User: The target is coproporphyrinogen III oxidase from Flavobacterium.

Target sequence: MKIRFSENELNFLKSTLFKEKINLDLTLIKEEMTNISDDFADEIRDWALEKQQVVGFDENYELTKEGKILENIIDKLCN

Starting antibody Fv, each chain numbered sequentially: VH: QVQLKESGPGLVAPSQSLSITCTVSGFSLEYATLHWVRQPPGKGLEWLGVILHNGKTYYNSALMSRLSINRDNSKSQVFLKLNSLQTDDTAIYYCARVEKRRSRLSMYWGQGTLVTVSA VL: DIQMTQSPASLSASVGETVTITCRASENINNHVAWYQHKQGKSPQLLVYNSNKLAEGVPSRFSGSGSGTQFSLKINSLQPEDFGSYYCQHLKMKRGTFGGGTKLEIK

Reply: None of these binders has been made or assayed, so all structures and outcomes are predictions.

User: What do H:L105I, L:H32Y, L:K92N and L:M93K do together? On the target, whose residues carry no prefix, H:Leu105 touches Phe57 and Tyr61, L:His32 and L:Lys92 meet Asn60, and L:Met93 lies against Asp58, Glu59 and Tyr61.

Reply: Predicted affinity is higher, making this the current lead. L:Tyr32 adds a hydrogen bond to Glu62, L:Lys93 adds one to the Phe57 backbone, and L:Asn92 both bonds and packs with Asn60. H:Ile105 keeps only Tyr61. The added polar contacts probably suit this acidic loop, though no mutation is isolated.

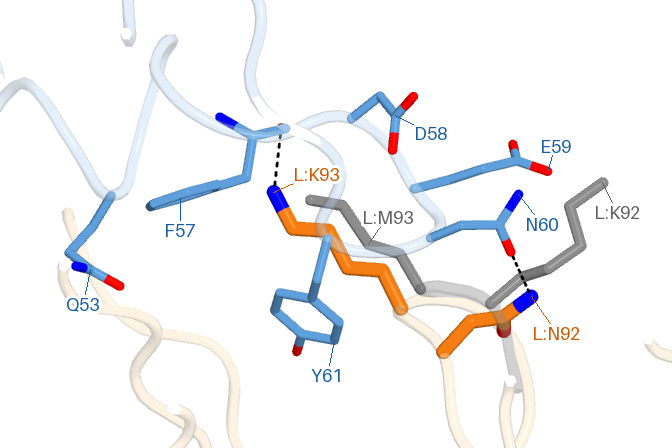
L:M93K and L:K92N beside target residues Phe57 to Tyr61, with old side chains gray, new ones orange and the target's blue. Here and below, any dashes link polar atoms that lie close in one sampled model; the description keeps to bonds found in a majority of the models.

User: How about H:R97K with L:Y32F? H:Arg97 grazes Gln53, while L:Tyr32 contacts Asn60 and Glu62.

Reply: The modelled interaction gets much weaker, with no reliable pose. Phenylalanine lacks the hydroxyl for bonding to Glu62, which may contribute.

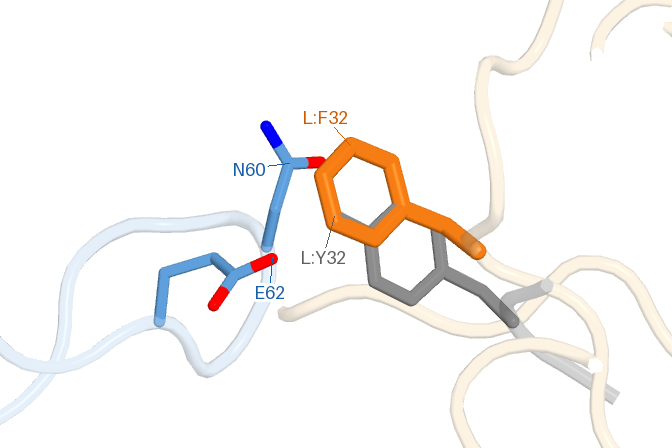
L:Y32F beside Asn60 and Glu62.

User: And H:Y31S, H:H53K, L:Y32L and L:K94R? H:Tyr31 rests on Glu50 and Val54, H:His53 on Val54 and L:Tyr32 on Asn60 and Glu62, while L:Lys94 pairs with Glu59.

Reply: This ranks far lower, and its placement is uncertain. Removing three rings at once plausibly costs packing.

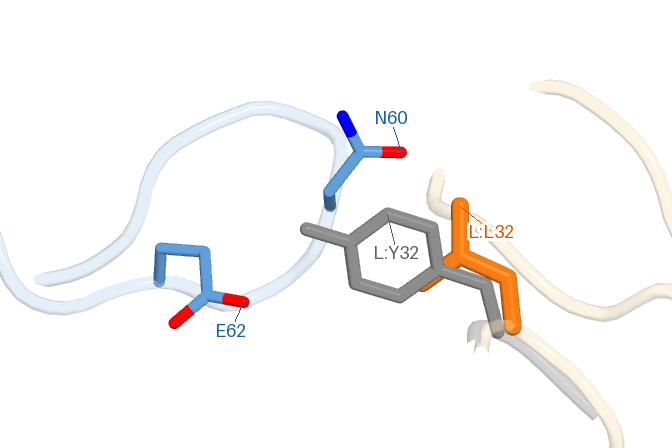
L:Y32L overlaid on the earlier pose, with Asn60 and Glu62.

User: What about L:Y32T and L:N92L, where both existing residues touch Asn60?

Reply: It is a much poorer predicted binder, without a dependable pose. Threonine is probably too short to reach Glu62, and leucine's side chain cannot hydrogen-bond to Asn60.

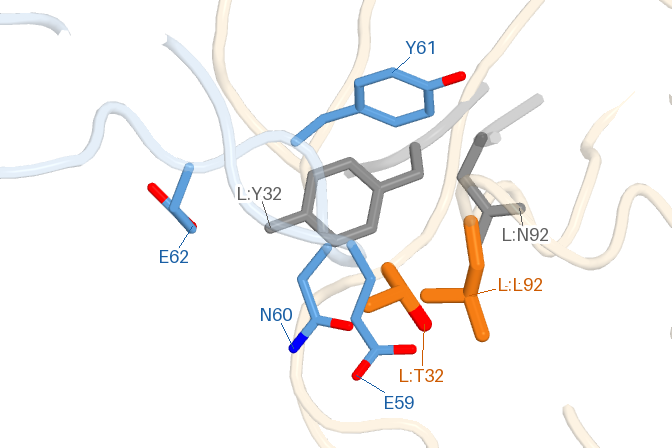
L:N92L and L:Y32T near Asn60 and Glu62.

User: Next come H:K100R and L:G96S. H:Lys100 lies against Phe57 and Tyr61 and hydrogen-bonds to Gln53 and Tyr61, while L:Gly96 has no lasting contact.

Reply: Predicted affinity is lower. H:Arg100 keeps those contacts and L:Ser96 adds none. Elsewhere, L:Tyr32 loses its Glu62 bond and some packing goes, while other contacts to Tyr61 and Glu62 appear. This reshuffling offers no clear explanation.

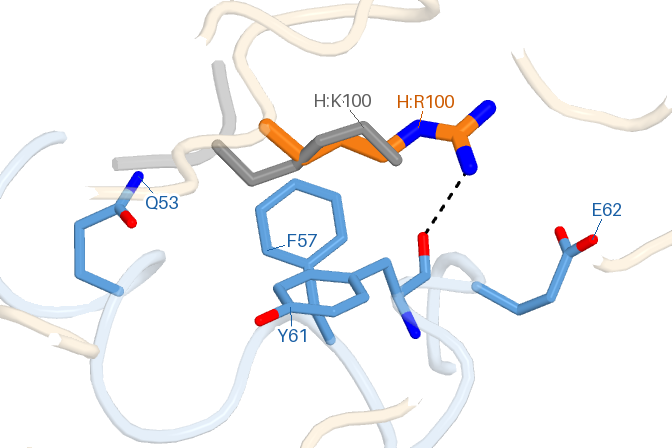
H:K100R among Gln53, Phe57 and Tyr61.

User: Suppose H:K100R, at that same site, is paired with L:Y32H, beside Asn60 and Glu62?

Reply: The design ranks lower and has no trustworthy pose. Histidine missed Glu62 in the starting design, so that bond may be lost again.

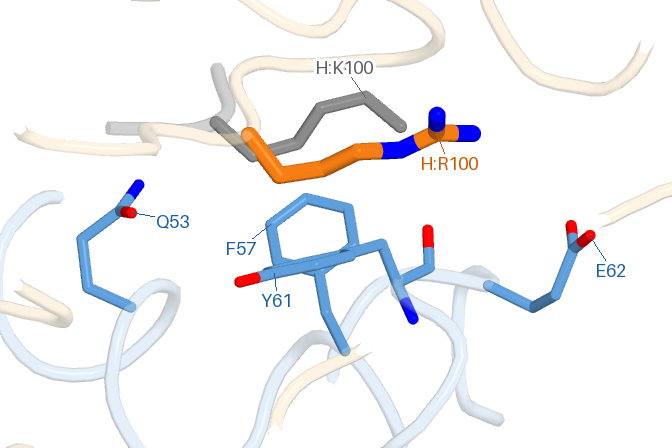
H:K100R with Gln53, Phe57, Tyr61 and Glu62.

User: And L:Y32H with H:R102W? H:Arg102 leans on Glu71 and forms a salt bridge with Asp75.

Reply: The pair is predicted to destabilize the complex greatly, leaving the pose unresolved. Tryptophan offers no positive charge to these acids, a likely cost alongside losing L:Tyr32.

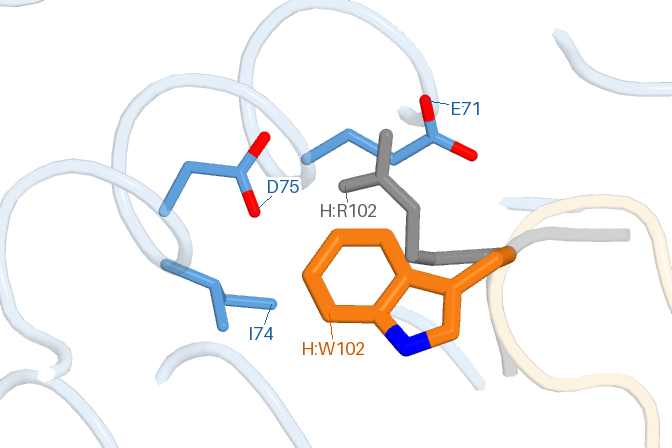
H:R102W near Glu71, Ile74 and Asp75.

User: What happens with H:E99R and H:R101V? H:Glu99 brushes Gln53, and H:Arg101 packs against Leu49.

Reply: The modelled interaction gets stronger, and both mutations join the current lead. H:Arg99 forms a salt bridge with Glu50, while H:Val101 only skims Leu49 and H:Arg102 loses its Glu71 packing. Reversing the charge near Glu50 probably helps, although the two effects are not separated.

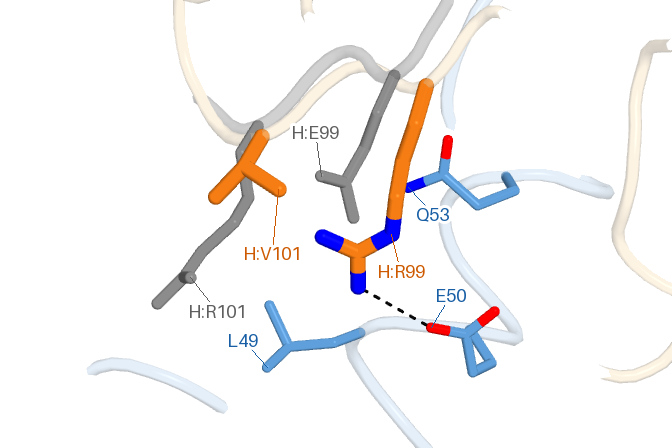
H:E99R and H:R101V beside Leu49, Glu50 and Gln53.

User: How do H:E30D, H:Y31N, H:I105V and L:Y32R fare? H:Glu30 grazes Val54, H:Tyr31 covers Glu50 and Val54, H:Ile105 touches Tyr61, and L:Tyr32 bonds to Glu62.

Reply: Predicted affinity is far lower, and no convincing pose emerges. Losing both tyrosines and shortening H:Ile105 may leave too little packing.

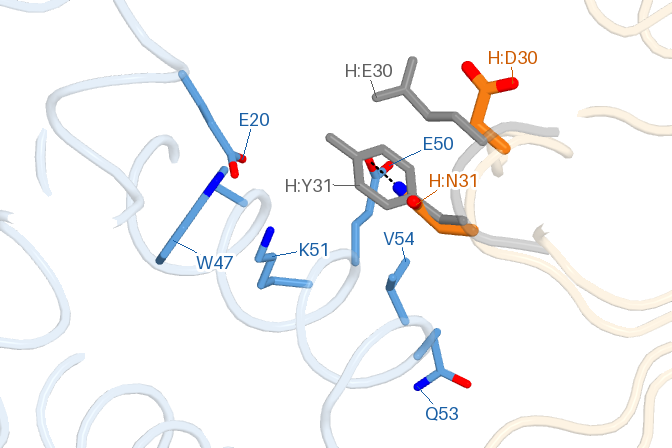
H:Y31N and H:E30D near Glu50, Lys51 and Val54.

User: What if L:Y32R comes with only H:I105M, at the Tyr61 contact?

Reply: That is a poorer predicted binder. H:Met105 still touches Tyr61, and H:Arg102 regains its Glu71 packing. L:Arg32 bonds to Asn60 but misses Glu62, suggesting that positive charge alone cannot replace the tyrosine's fit.

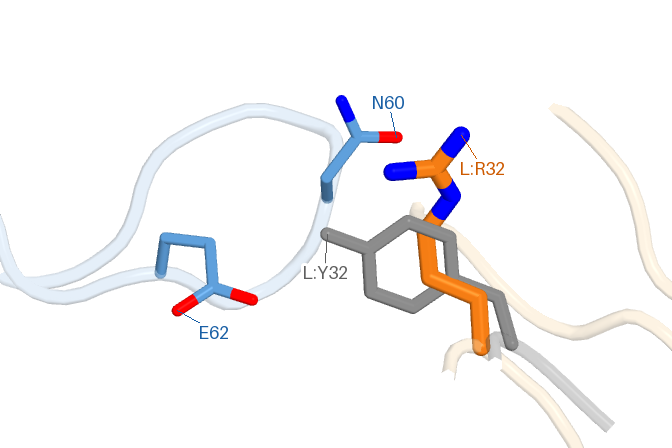
L:Y32R with Asn60 and Glu62.

User: What about H:E30T and H:L34I? H:Glu30 only brushes Val54, and H:Leu34 has no stable target contact.

Reply: They are predicted to stabilize the complex and are carried into the current lead. Neither new residue holds a contact, but H:Tyr31 gains packing with Lys51, and L:Lys93 bonds to the Gln53 backbone. The benefit may be indirect, through loop shape or less negative charge near an acidic target.

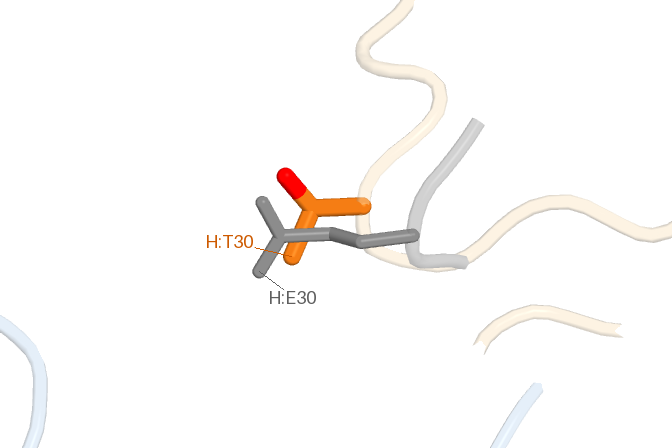
H:E30T, with no target residue close enough to draw.

User: Now consider H:Y31L, H:R102N, L:Y32F and L:K93P. H:Tyr31 bonds to Glu20, H:Arg102 bridges Glu71 and Asp75, L:Tyr32 bonds to Glu62, and L:Lys93 bonds to the backbones of Gln53, Phe57 and Glu59.

Reply: This ranks much lower, with no credible pose. Two hydroxyls and two charges disappear, and proline has no backbone NH, so several anchors probably go together.

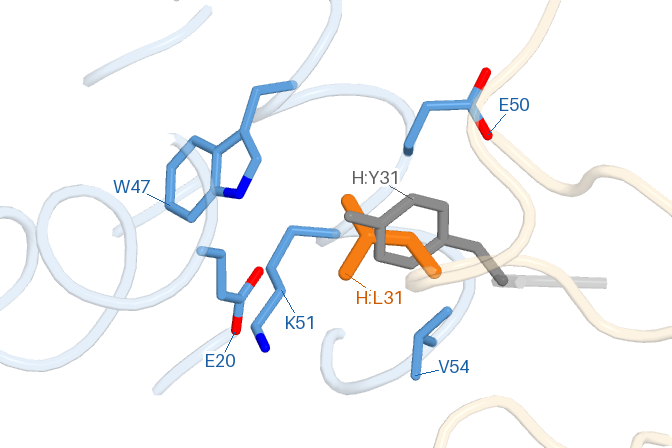
H:Y31L near Glu20, Glu50, Lys51 and Val54.

User: And H:Y31A with H:R102L? H:Tyr31 spans Glu20, Glu50, Lys51 and Val54, and H:Arg102 holds its two acids.

Reply: The modelled interaction gets far weaker. H:Ala31 touches only Glu50, and H:Leu102 merely rests on Glu71. The salt bridges from H:Arg97 and H:Arg99 to Glu50 vanish too, suggesting a wider loosening along the target's helices.

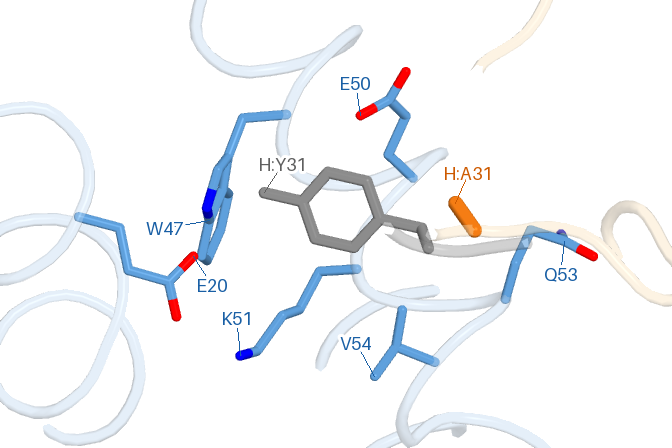
H:Y31A near Glu20, Glu50, Lys51 and Val54.

User: What of H:T33P, H:R99E, H:K100R and L:G96S? H:Thr33 grazes Tyr61, H:Arg99 pairs with Glu50, H:Lys100 touches Gln53, Phe57 and Tyr61, and L:Gly96 has no regular partner.

Reply: Predicted affinity is much lower, and the pose is undetermined. H:Glu99 probably repels Glu50, though the other mutations may share the cost.

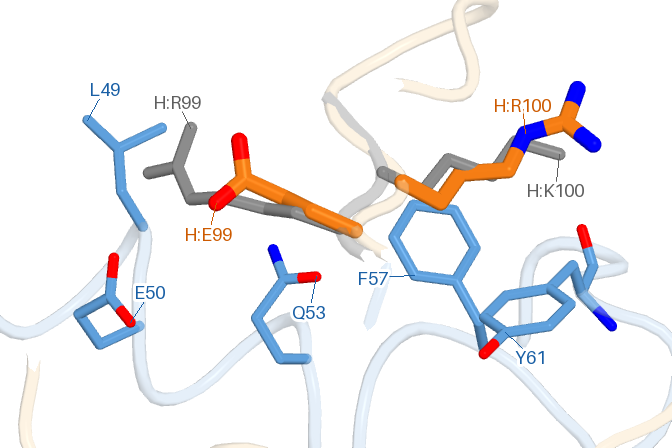
H:K100R and H:R99E overlaid on the earlier pose, with Glu50, Gln53, Phe57 and Tyr61.

User: How about H:V98A and L:N92G? H:Val98 sits against Tyr61, and L:Asn92 bonds to Asn60.

Reply: The result is a far poorer predicted binder. Both smaller residues hardly reach Tyr61, and L:Gly92 loses Asn60. New contacts from L:Arg95 to Asn60 and H:Arg99 to Gln53 apparently cannot compensate for the looser fit.

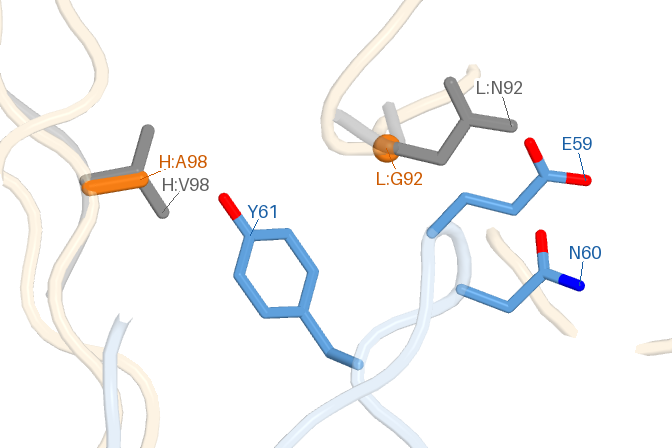
L:N92G and H:V98A beside Glu59, Asn60 and Tyr61.

User: And H:Y31F, H:R99D, L:Y32F and L:N92L? The existing residues bond to Glu20, Glu50, Glu62 and Asn60, respectively.

Reply: These are predicted to destabilize the complex sharply, and no pose is reliable. Both rings remain, so the likelier costs are lost polar groups and an acid facing Glu50.

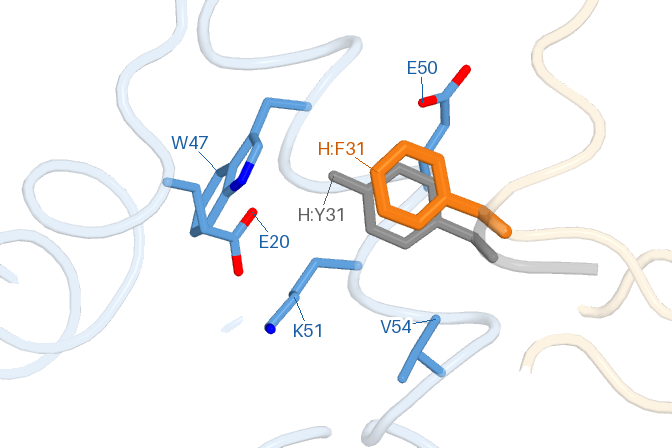
H:Y31F near Glu20, Glu50, Lys51 and Val54.

User: What do H:H53A and L:N92K do? H:His53 lies on Val54, and L:Asn92 bonds and packs with Asn60.

Reply: The design ranks far lower, without a well-defined pose. Alanine probably gives up the Val54 packing, and lysine may fit Asn60 less snugly.

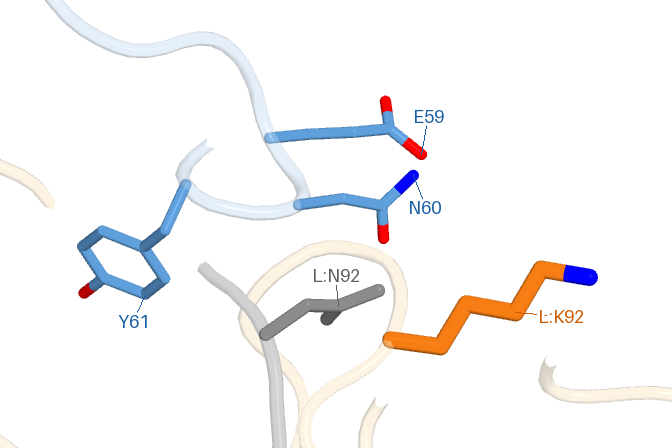
L:N92K overlaid on the earlier pose, with Glu59, Asn60 and Tyr61.

User: Which design is best overall, and what does this target want?

Reply: The current lead combines H:E30T, H:L34I, H:E99R, H:R101V, H:L105I, L:H32Y, L:K92N and L:M93K. It is a far better predicted binder than the start, with a moderately confident interface.

Final sequence: VH: QVQLKESGPGLVAPSQSLSITCTVSGFSLTYATIHWVRQPPGKGLEWLGVILHNGKTYYNSALMSRLSINRDNSKSQVFLKLNSLQTDDTAIYYCARVRKVRSRISMYWGQGTLVTVSA VL: DIQMTQSPASLSASVGETVTITCRASENINNYVAWYQHKQGKSPQLLVYNSNKLAEGVPSRFSGSGSGTQFSLKINSLQPEDFGSYYCQHLNKKRGTFGGGTKLEIK

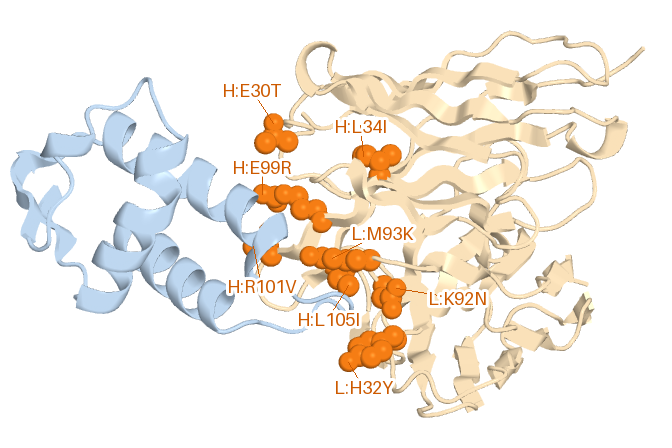
The whole final complex, with the target pale blue, the binder pale orange and the changed side chains as orange spheres.

The predictions favor positive side chains that reach the target's acids: H:Arg97 and H:Arg99 at Glu50, H:Arg102 at Glu71 and Asp75, and L:Lys94 at Glu59. They favor tyrosines that both pack and hydrogen-bond, H:Tyr31 toward Glu20 and L:Tyr32 toward Glu62. Around Tyr61 they prefer L:Lys93 and H:Lys100 for backbone bonds, L:Asn92's amide for Asn60, and hydrophobic H:Val98, while H:His53 and H:Val101 cover Val54 and Leu49.

They disfavor acids at H:99, replacing either tyrosine, neutralizing H:Arg102, arginine at H:100, and shrinking the residues around Tyr61. Every design changes several residues, so each single-position preference remains an inference.